The target was the N-terminal domain of a protein from Paracoccus sp. SM22M-07, annotated as containing a lysozyme inhibitor LprI domain. The site was a helical surface mixing hydrophobic and charged side chains, and the binder was a 124-residue nanobody. All structures and effects on binding were computed, and none was measured.

Target sequence: MLPMLVKPALSQVQCPLPSMAECAIAFGTFSSQMSIDYCVSYLDHEYRNSIIEYVQCVDVDPSLSNAQKDRDTQYAISVYNQSIELFACRLRGDPIC

Starting nanobody: QVQLQESGGGLVQPGGSLRLSCAASGRTSLSYAAGWFRQAPGKGREFVASITLSDGSTDYTDSVKGRFTISRDNAKNTMYLQMNNLKPEDTATYYCARRLLKSFGYGESYYDHWGQGTQVTVSS

Predicted structure:
Amino acid sequence: MLPMLVKPALSQVQCPLPSMAECAIAFGTFSSQMSIDYCVSYLDHEYRNSIIEYVQCVDVDPSLSNAQKDRDTQYAISVYNQSIELFACRLRGDPIC
Amino acid sequence: QVQLQESGGGLVQPGGSLRLSCAASGRTSLSYAAGWFRQAPGKGREFVASITLSDGSTDYTDSVKGRFTISRDNAKNTMYLQMNNLKPEDTATYYCARRLLKSFGYGESYYDHWGQGTQVTVSS
């Protein structure tokens, strides 16, 4: 299996796969309260919307079975949840995540 | 992906009870939470109650605590709002909704799928 795994190709290349939120995965602690506030806003708006758009795209793809749609949706949810967990880890300043 | 349909609204006297139902169809298995909102004429939609689908924990707006109970029946893919001791200020269109993601907030902007609404009128 390729190191990346169950690649998002399960959703077909037409649905743009969301990546982890960059403000959550950046190395090091947050430099200011402003950058923390930006990341919270981004996670709740632009990033959340990108996850939802992907899920909606998957849902209407006629080439996917219901089982494939469920797996691709769960993948997008797990990417979102991992971004939230990494945000919390970065906020604490502890690289053990 | 998910379609939601409310039922059970109607006209009721103050102090009366109603039970709203929200039937879900389509791909129902992955939502984080489900909830009820209401909208009185000329006002914004306000949160009423929610239930977290993984652990069944509930939350309620202050004005309905002790009077309303949110619940669900997984076998029927249906969520309920039992409304007791109804008051004229409970008059509104009631909407069920589902949210895919946990996120940080609980307002209506976090809910991704909505029913069409059912009218509840509390009047003598």
């Amino acid at each position: 299996m390729l190191p990346m795994l169950v690649k998002p190709a399960l959703s077909q290349v037409q649905c743009p796969l969301p990546s982890m939120a960059e403000c959550a995965i950046a190395f090091g602690t947050f430099s200011s309260q402003m950058s923390i506030d930006y990341c919270v806003s981004y996670l709740d708006h632009e990033y959340r919307n990108s996850i939802i758009e992907y899920v909606q795209c998957v849902d209407v793809d006629p080439s996917l079975s219901n089982a494939q749609k469920d797996r691709d949706t769960q993948y997008a949810i797990s990417v979102y949840n991992q971004s939230i967990e990494l945000f919390a880890c970065r906020l604490r300043g502890d690289p053990i995540c | 992906q998910v379609q939601l349909q409310e039922s059970g609204g109607g006209l009721v006297q103050p102090g009366g009870s109603l039970r709203l139902s929200c039937a879900a169809s389509g791909r129902t298995s992955l939502s984080y939470a489900a909830g009820w909102f209401r909208q009185a004429p000329g006002k914004g939609r306000e949160f009423v109650a929610s239930i977290t689908l993984s652990d069944g924990s509930t939350d309620y707006t202050d004005s309905v605590k002790g009077r309303f109970t949110i619940s669900r029946d997984n076998a029927k893919n249906t969520m309920y709002l039992q409304m007791n001791n109804l008051k004229p200020e409970d008059t509104a269109t009631y909407y069920c909704a589902r949210r895919l993601l946990k996120s940080f907030g609980y307002g209506e902007s976090y809910y991704d799928h909505w029913g069409q609404g059912t009218q509840v009128t509390v009047s003598s």

Numbering runs sequentially along each chain rather than following an antibody scheme. Residues named here from 40 to 87 belong to the target, and all others to the binder.

At the start, the binder's CDR3 loop made most of the contacts. L100 and L101 lay against the target surface around I52 and I77, F104 reached the patch around L43 and F87, Y110 hydrogen-bonded to D44, and D112 formed a salt bridge with R48. In CDR1, R27 paired with the target's D59 and D70, while L30 rested on T73 and I77.

The first mutant was R99I/E108A, and according to the prediction it bound far better than the starting design. Neither original CDR3 residue had held a steady contact. I99 now packed against the target's R48, while A108 stayed clear. The binder's L101 and G105 gained backbone hydrogen bonds to R48 and D44, and K102 reached I84, although the D112 salt bridge and L100's contact with I52 disappeared. Removing a positive charge near R48 may have helped, but the swaps were not tested separately. Both were carried forward.

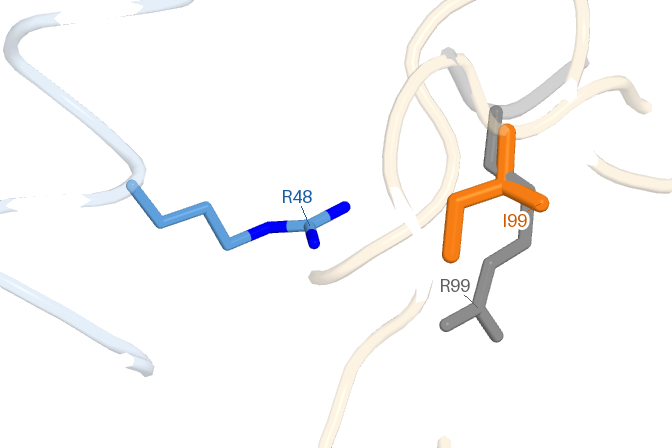
R99I beside the target's R48, with the old side chain in gray, the new one in orange and target residues in blue. The close-ups each come from a single predicted structure, whose polar contacts are dashed; a bond that most other predictions lack is treated as absent in the text.

Carrying K102W, the binder was predicted to bind better than the best design so far. Tryptophan kept lysine's packing on the target's I84 and its backbone hydrogen bond to Y80, and added a backbone bond to R48, against which neighboring S103 also settled. A broad ring plausibly suited the hydrophobic I84 better than a flexible, charged chain. The swap was kept.

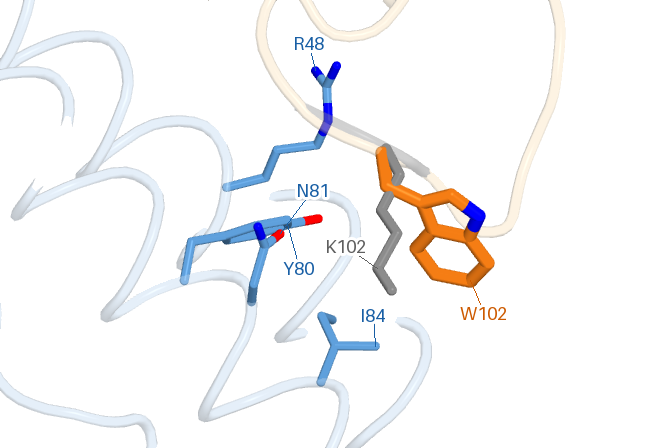
K102W with the target's R48, Y80, N81 and I84.

For D112W, predicted binding suffered badly. Aspartate had by now only grazed the target's I52, whereas tryptophan packed on V55. L100 regained I52, but S103 left R48 and G105 lost its bond to D44. The bulky ring may have gained its contact by shifting the rest of the loop, and it was dropped.

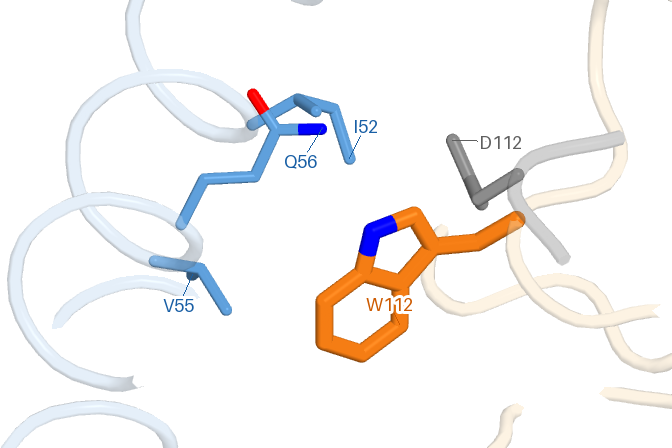
D112W with the target's I52, V55 and Q56.

The modeled complex suggested that S29A/G107D loosened binding relative to the best design so far. Neither position touched the target steadily before or after, yet F104 lost its packing on I84. Replacing a glycine can restrict a loop's shape, but the contacts did not reveal which swap was responsible.

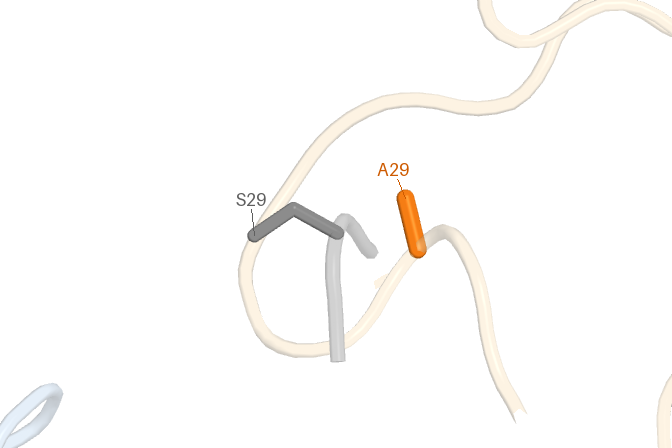
S29A, with no target residue close enough to be drawn.

With L101Y/G105Y, the binder was expected to bind far less avidly, and no reliable pose emerged. L101 had nestled among the target's R48, I51, I52, I77 and Y80, while G105 had bonded to D44 through its backbone. Tyrosine could have been too large at either position.

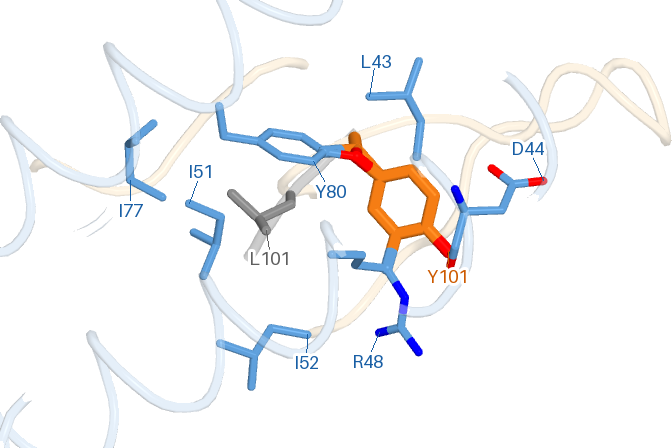
L101Y with target residues including R48, I51, I52, I77 and Y80.

Introducing L101M/Y110D brought a steep decline in predicted binding. Methionine kept most of leucine's contacts but no longer packed on the target's R48. Y110 had lain against D44 and R48 and hydrogen-bonded to D44. Aspartate there formed a salt bridge with R48, but also put a negative charge beside D44. That repulsion and the missing ring probably cost more than the bridge returned, though methionine may have shared the blame.

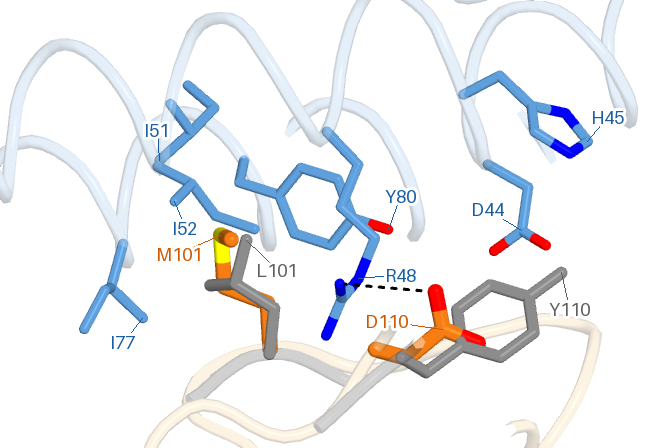
L101M/Y110D with target residues including D44, H45, R48 and I51.

According to the prediction, F104H/Y110R bound far worse than the best design so far and could not be placed with confidence. F104 had covered the target's V40, L43, D44, I84 and F87, a largely hydrophobic patch likely to suit polar histidine less well. Arginine at 110 might have complemented D44, but would also have faced the positive R48. The two effects could not be separated.

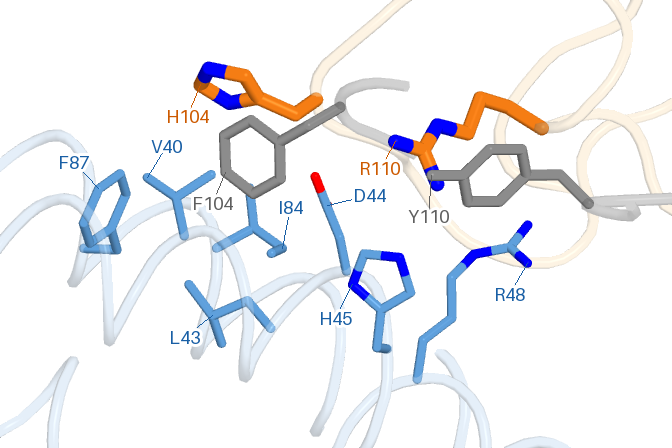
F104H/Y110R with target residues including V40, L43, D44, R48, I84 and F87.

Carrying L30N/D112Q, the binder bound better in the model than the best design so far. Leucine had rested on the target's polar T73 and Q74, while asparagine kept T73 and added a hydrogen bond to D70. Glutamine at 112 packed on I52, which aspartate had only brushed, and W102 gave up its backbone bond to R48. Either the new hydrogen bond or a neutral side chain beside I52 could have helped. Both swaps were carried forward.

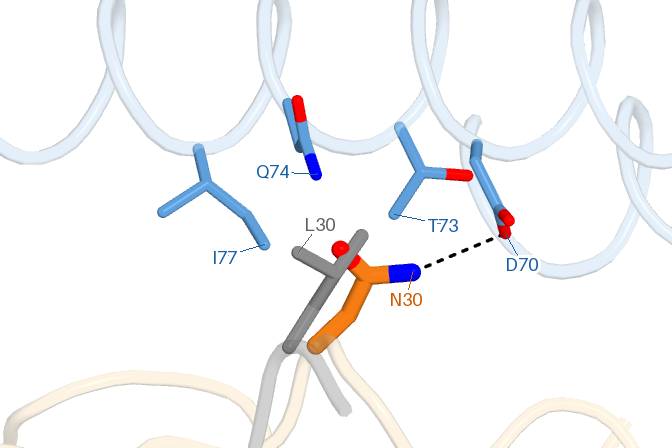
L30N with the target's D70, T73, Q74 and I77.

In the case of N30F/L100Y, computed binding suffered heavily. Phenylalanine spread over the target's D70, T73, Q74 and I77 but could not keep the hydrogen bond to D70. Tyrosine met V55 and I77, just as leucine had. Touching more residues brought no benefit, perhaps because one ring covered an acidic group or the other crowded the loop.

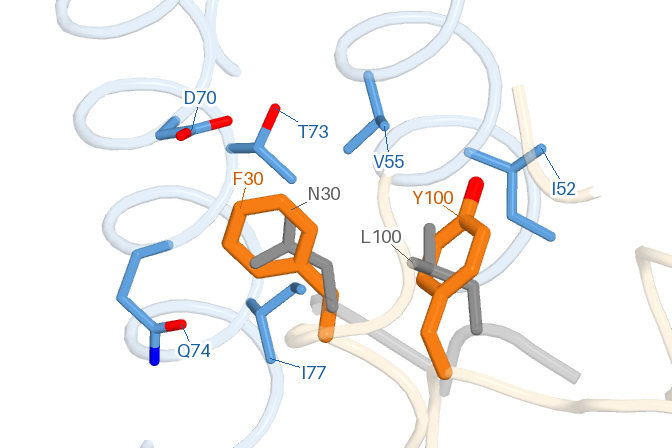
N30F/L100Y with the target's I52, V55, D70, T73, Q74 and I77.

The modeling suggested that L101W/Q112I greatly loosened binding, leaving no dependable pose. Isoleucine seemed chemically reasonable beside the target's I52, where glutamine had packed. Tryptophan was the likelier problem, being much larger than the leucine enclosed between I51, I77 and Y80, though it was not tested alone.

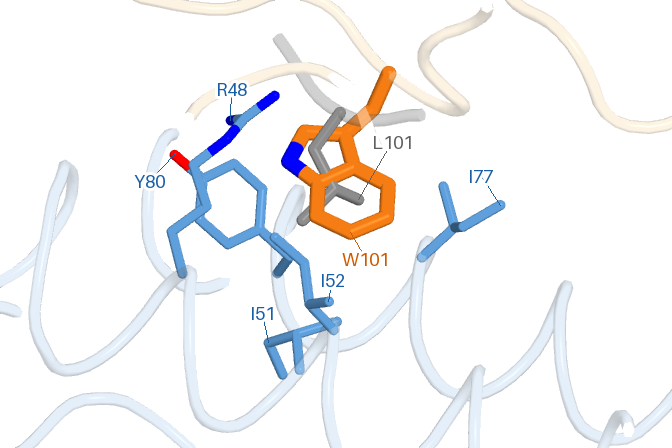
L101W with the target's R48, I51, I52, I77 and Y80.

With L101Y/S103F, the binder was again expected to bind much less avidly than the best design so far, and its placement was uncertain. The swaps put rings where leucine had filled its pocket and a small serine had rested on the target's R48. Both mutants containing Y101 had now lost their pose, which pointed toward crowding there without clearing F103.

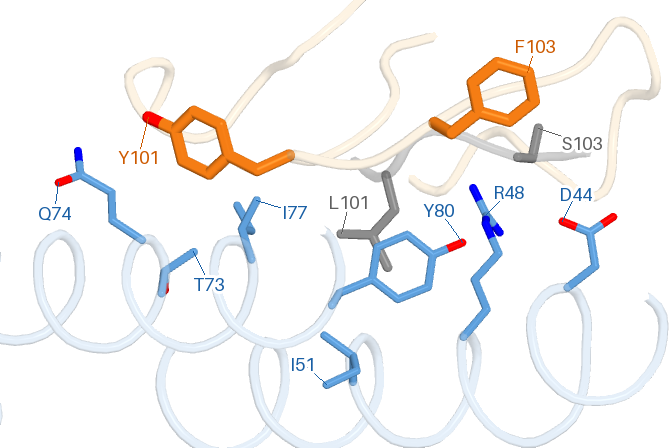
L101Y/S103F laid onto the earlier design's pose, with target residues including D44, R48, I51, I77 and Y80.

Introducing L101M alone produced a decline in predicted binding. Methionine touched the same target residues as leucine, and W102 regained its bond to R48, but S103 and G105 lost their contacts with R48 and D44. Even a hydrophobic side chain of similar size fell short, suggesting that leucine's branched shape mattered. The milder loss also implied that Y110D had added to the damage in the earlier pair.

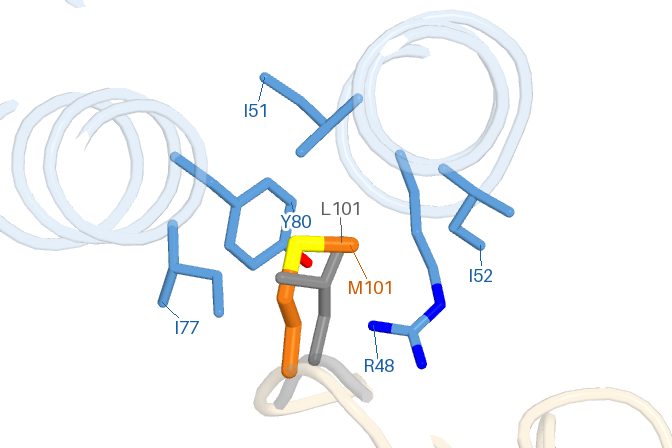
L101M with the target's R48, I51, I52, I77 and Y80.

According to the prediction, W102M bound worse than the best design so far. Methionine preserved the packing on the target's I84 and the backbone bond to Y80, and added one to R48. However, S103 and G105 again let go of R48 and D44. Since tryptophan had outperformed both lysine and methionine, its broad, rigid ring probably supported the loop better than a flexible chain.

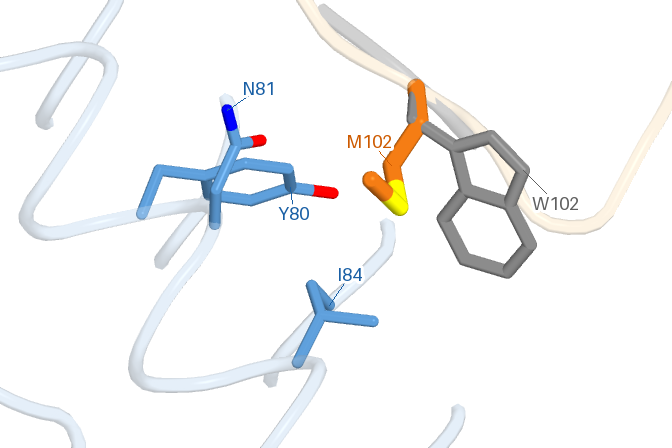
W102M with the target's Y80, N81 and I84.

Carrying N30G/S31Y, the binder was predicted to bind much like the best design so far. Glycine gave up the contacts with the target's D70 and T73 and only skimmed I77, while position 31 made no steady contact as serine or tyrosine. The hydrogen bond from N30 therefore looked dispensable, unless tyrosine compensated indirectly. The swaps were not kept.

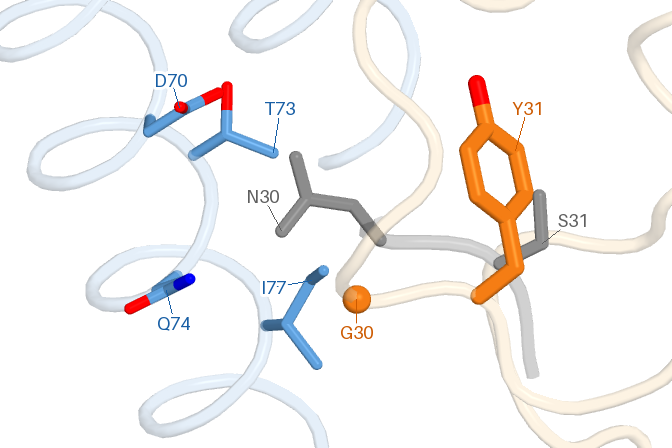
N30G/S31Y with the target's D70, T73, Q74 and I77.

As for L101W/Y110Q, predicted binding suffered severely and the model found no convincing pose. Tryptophan again replaced the enclosed leucine. Glutamine removed a ring that had packed on the target's D44 and R48 and, in this design, hydrogen-bonded to both D44 and H45. Either change could have unseated CDR3.

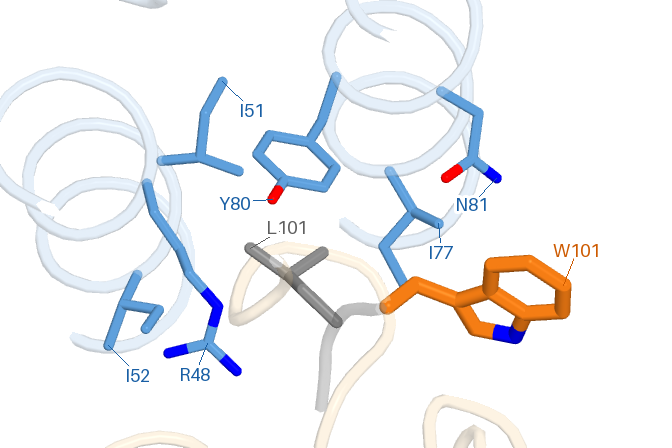
L101W laid onto the earlier design's pose, with the target's R48, I51, I52, I77, Y80 and N81.

The modeled complex indicated that Q112Y loosened binding. Tyrosine kept the contact with the target's I52, reached Q56 and hydrogen-bonded to D59, so the contacts alone did not explain the loss. Together with the earlier tryptophan result, it suggested that large aromatic side chains fitted this position poorly.

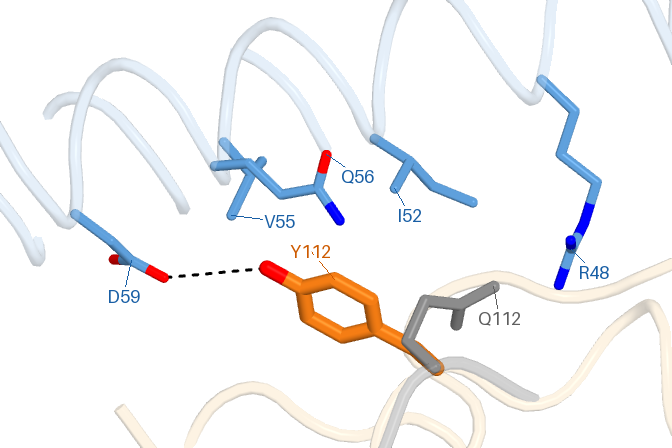
Q112Y with the target's R48, I52, V55, Q56 and D59.

With S29Y/S103R, the binder was expected to bind less avidly than the best design so far. S29 had scarcely reached the target's D70, whereas tyrosine packed on T73, which N30 then lost. Arginine at 103 made only glancing contact with D44 and R48, in place of serine's packing on R48. Repulsion between the arginines was a possible cause, though neither swap was isolated.

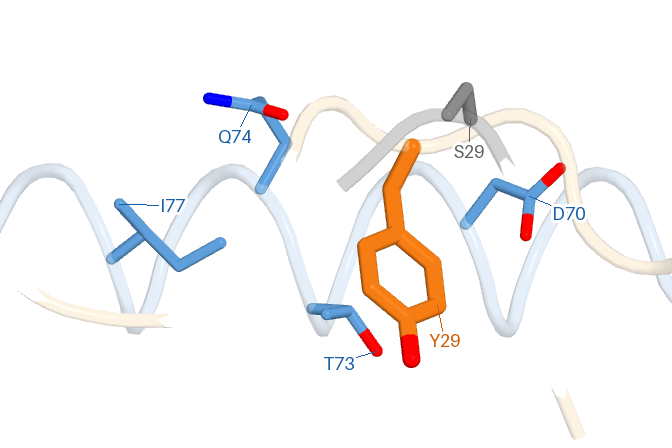
S29Y with the target's D70, T73, Q74 and I77.

Introducing L101E gave a sharp decline in predicted binding, with no trustworthy pose. This swap alone was enough to unsettle the complex. Despite the nearby positive R48, burying a carboxylate among the target's I51, I52, I77 and Y80 would probably have cost too much in lost hydration.

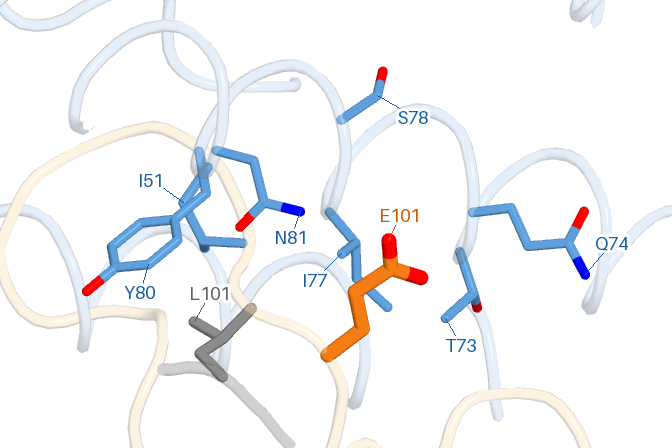
L101E laid onto the earlier design's pose, with target residues including I51, I77 and Y80.

According to the prediction, Q112L bound about as well as the best design so far. Leucine packed on the target's I52 as glutamine had, although S103 slipped off R48. Moderate size and neutrality seemed to matter more here than the amide group. Glutamine was retained.

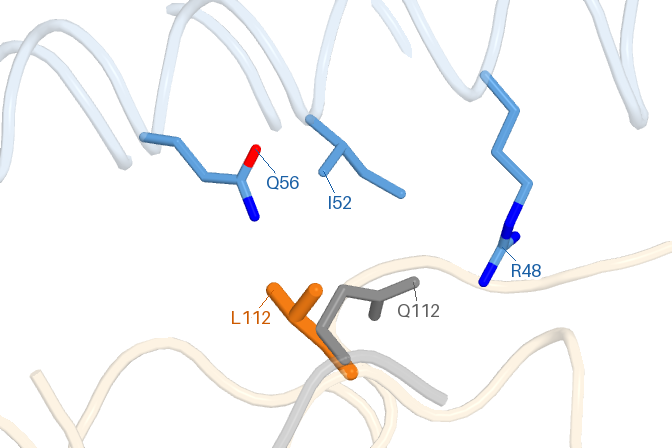
Q112L with the target's R48, I52 and Q56.

The best design overall was L30N/R99I/K102W/E108A/D112Q. It had a confidently modeled interface and was predicted to bind far better than the start.

Final sequence: QVQLQESGGGLVQPGGSLRLSCAASGRTSNSYAAGWFRQAPGKGREFVASITLSDGSTDYTDSVKGRFTISRDNAKNTMYLQMNNLKPEDTATYYCARILLWSFGYGASYYQHWGQGTQVTVSS

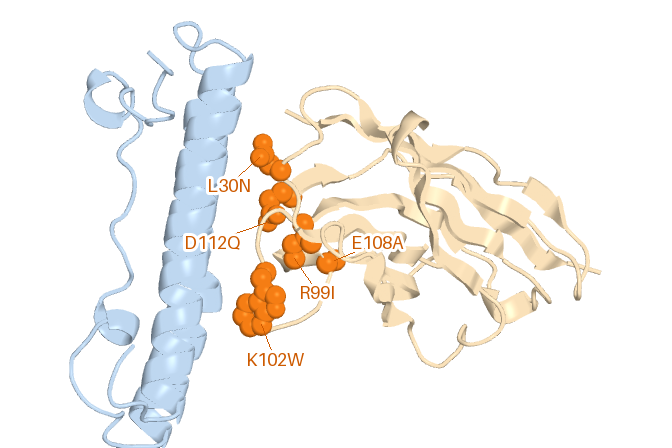
The whole final complex, with the target in pale blue, the binder in pale orange and side chains that differ from the start as orange spheres.

For this target, the predictions favored an interface carried by CDR3. Leucine at binder position 101 suited the pocket formed by the target's R48, I51, I52, I77 and Y80, and every mutant that replaced it fared worse. Tryptophan was preferred at 102, against I84. The best design also kept L100 on V55 and I77, F104 on the hydrophobic patch around L43 and F87, and Y110 across D44, H45 and R48, although these were only ever changed in paired swaps. Around R48 and D44, the favored loop was uncharged, with I99, a small S103 and the backbone of G105.

Position 112 favored a medium-sized neutral side chain, glutamine or leucine, against I52. CDR1 contributed R27, never varied, to pair with the target's D59 and D70, while position 30 accepted asparagine or, alongside Y31, glycine. The predictions argued against charge or aromatic bulk at 101, large rings at 112, and charged residues at 110, where opposite target charges sit side by side. Extra contacts did not reliably help, and were often accompanied by the loss of those that CDR3 already made with D44 and R48.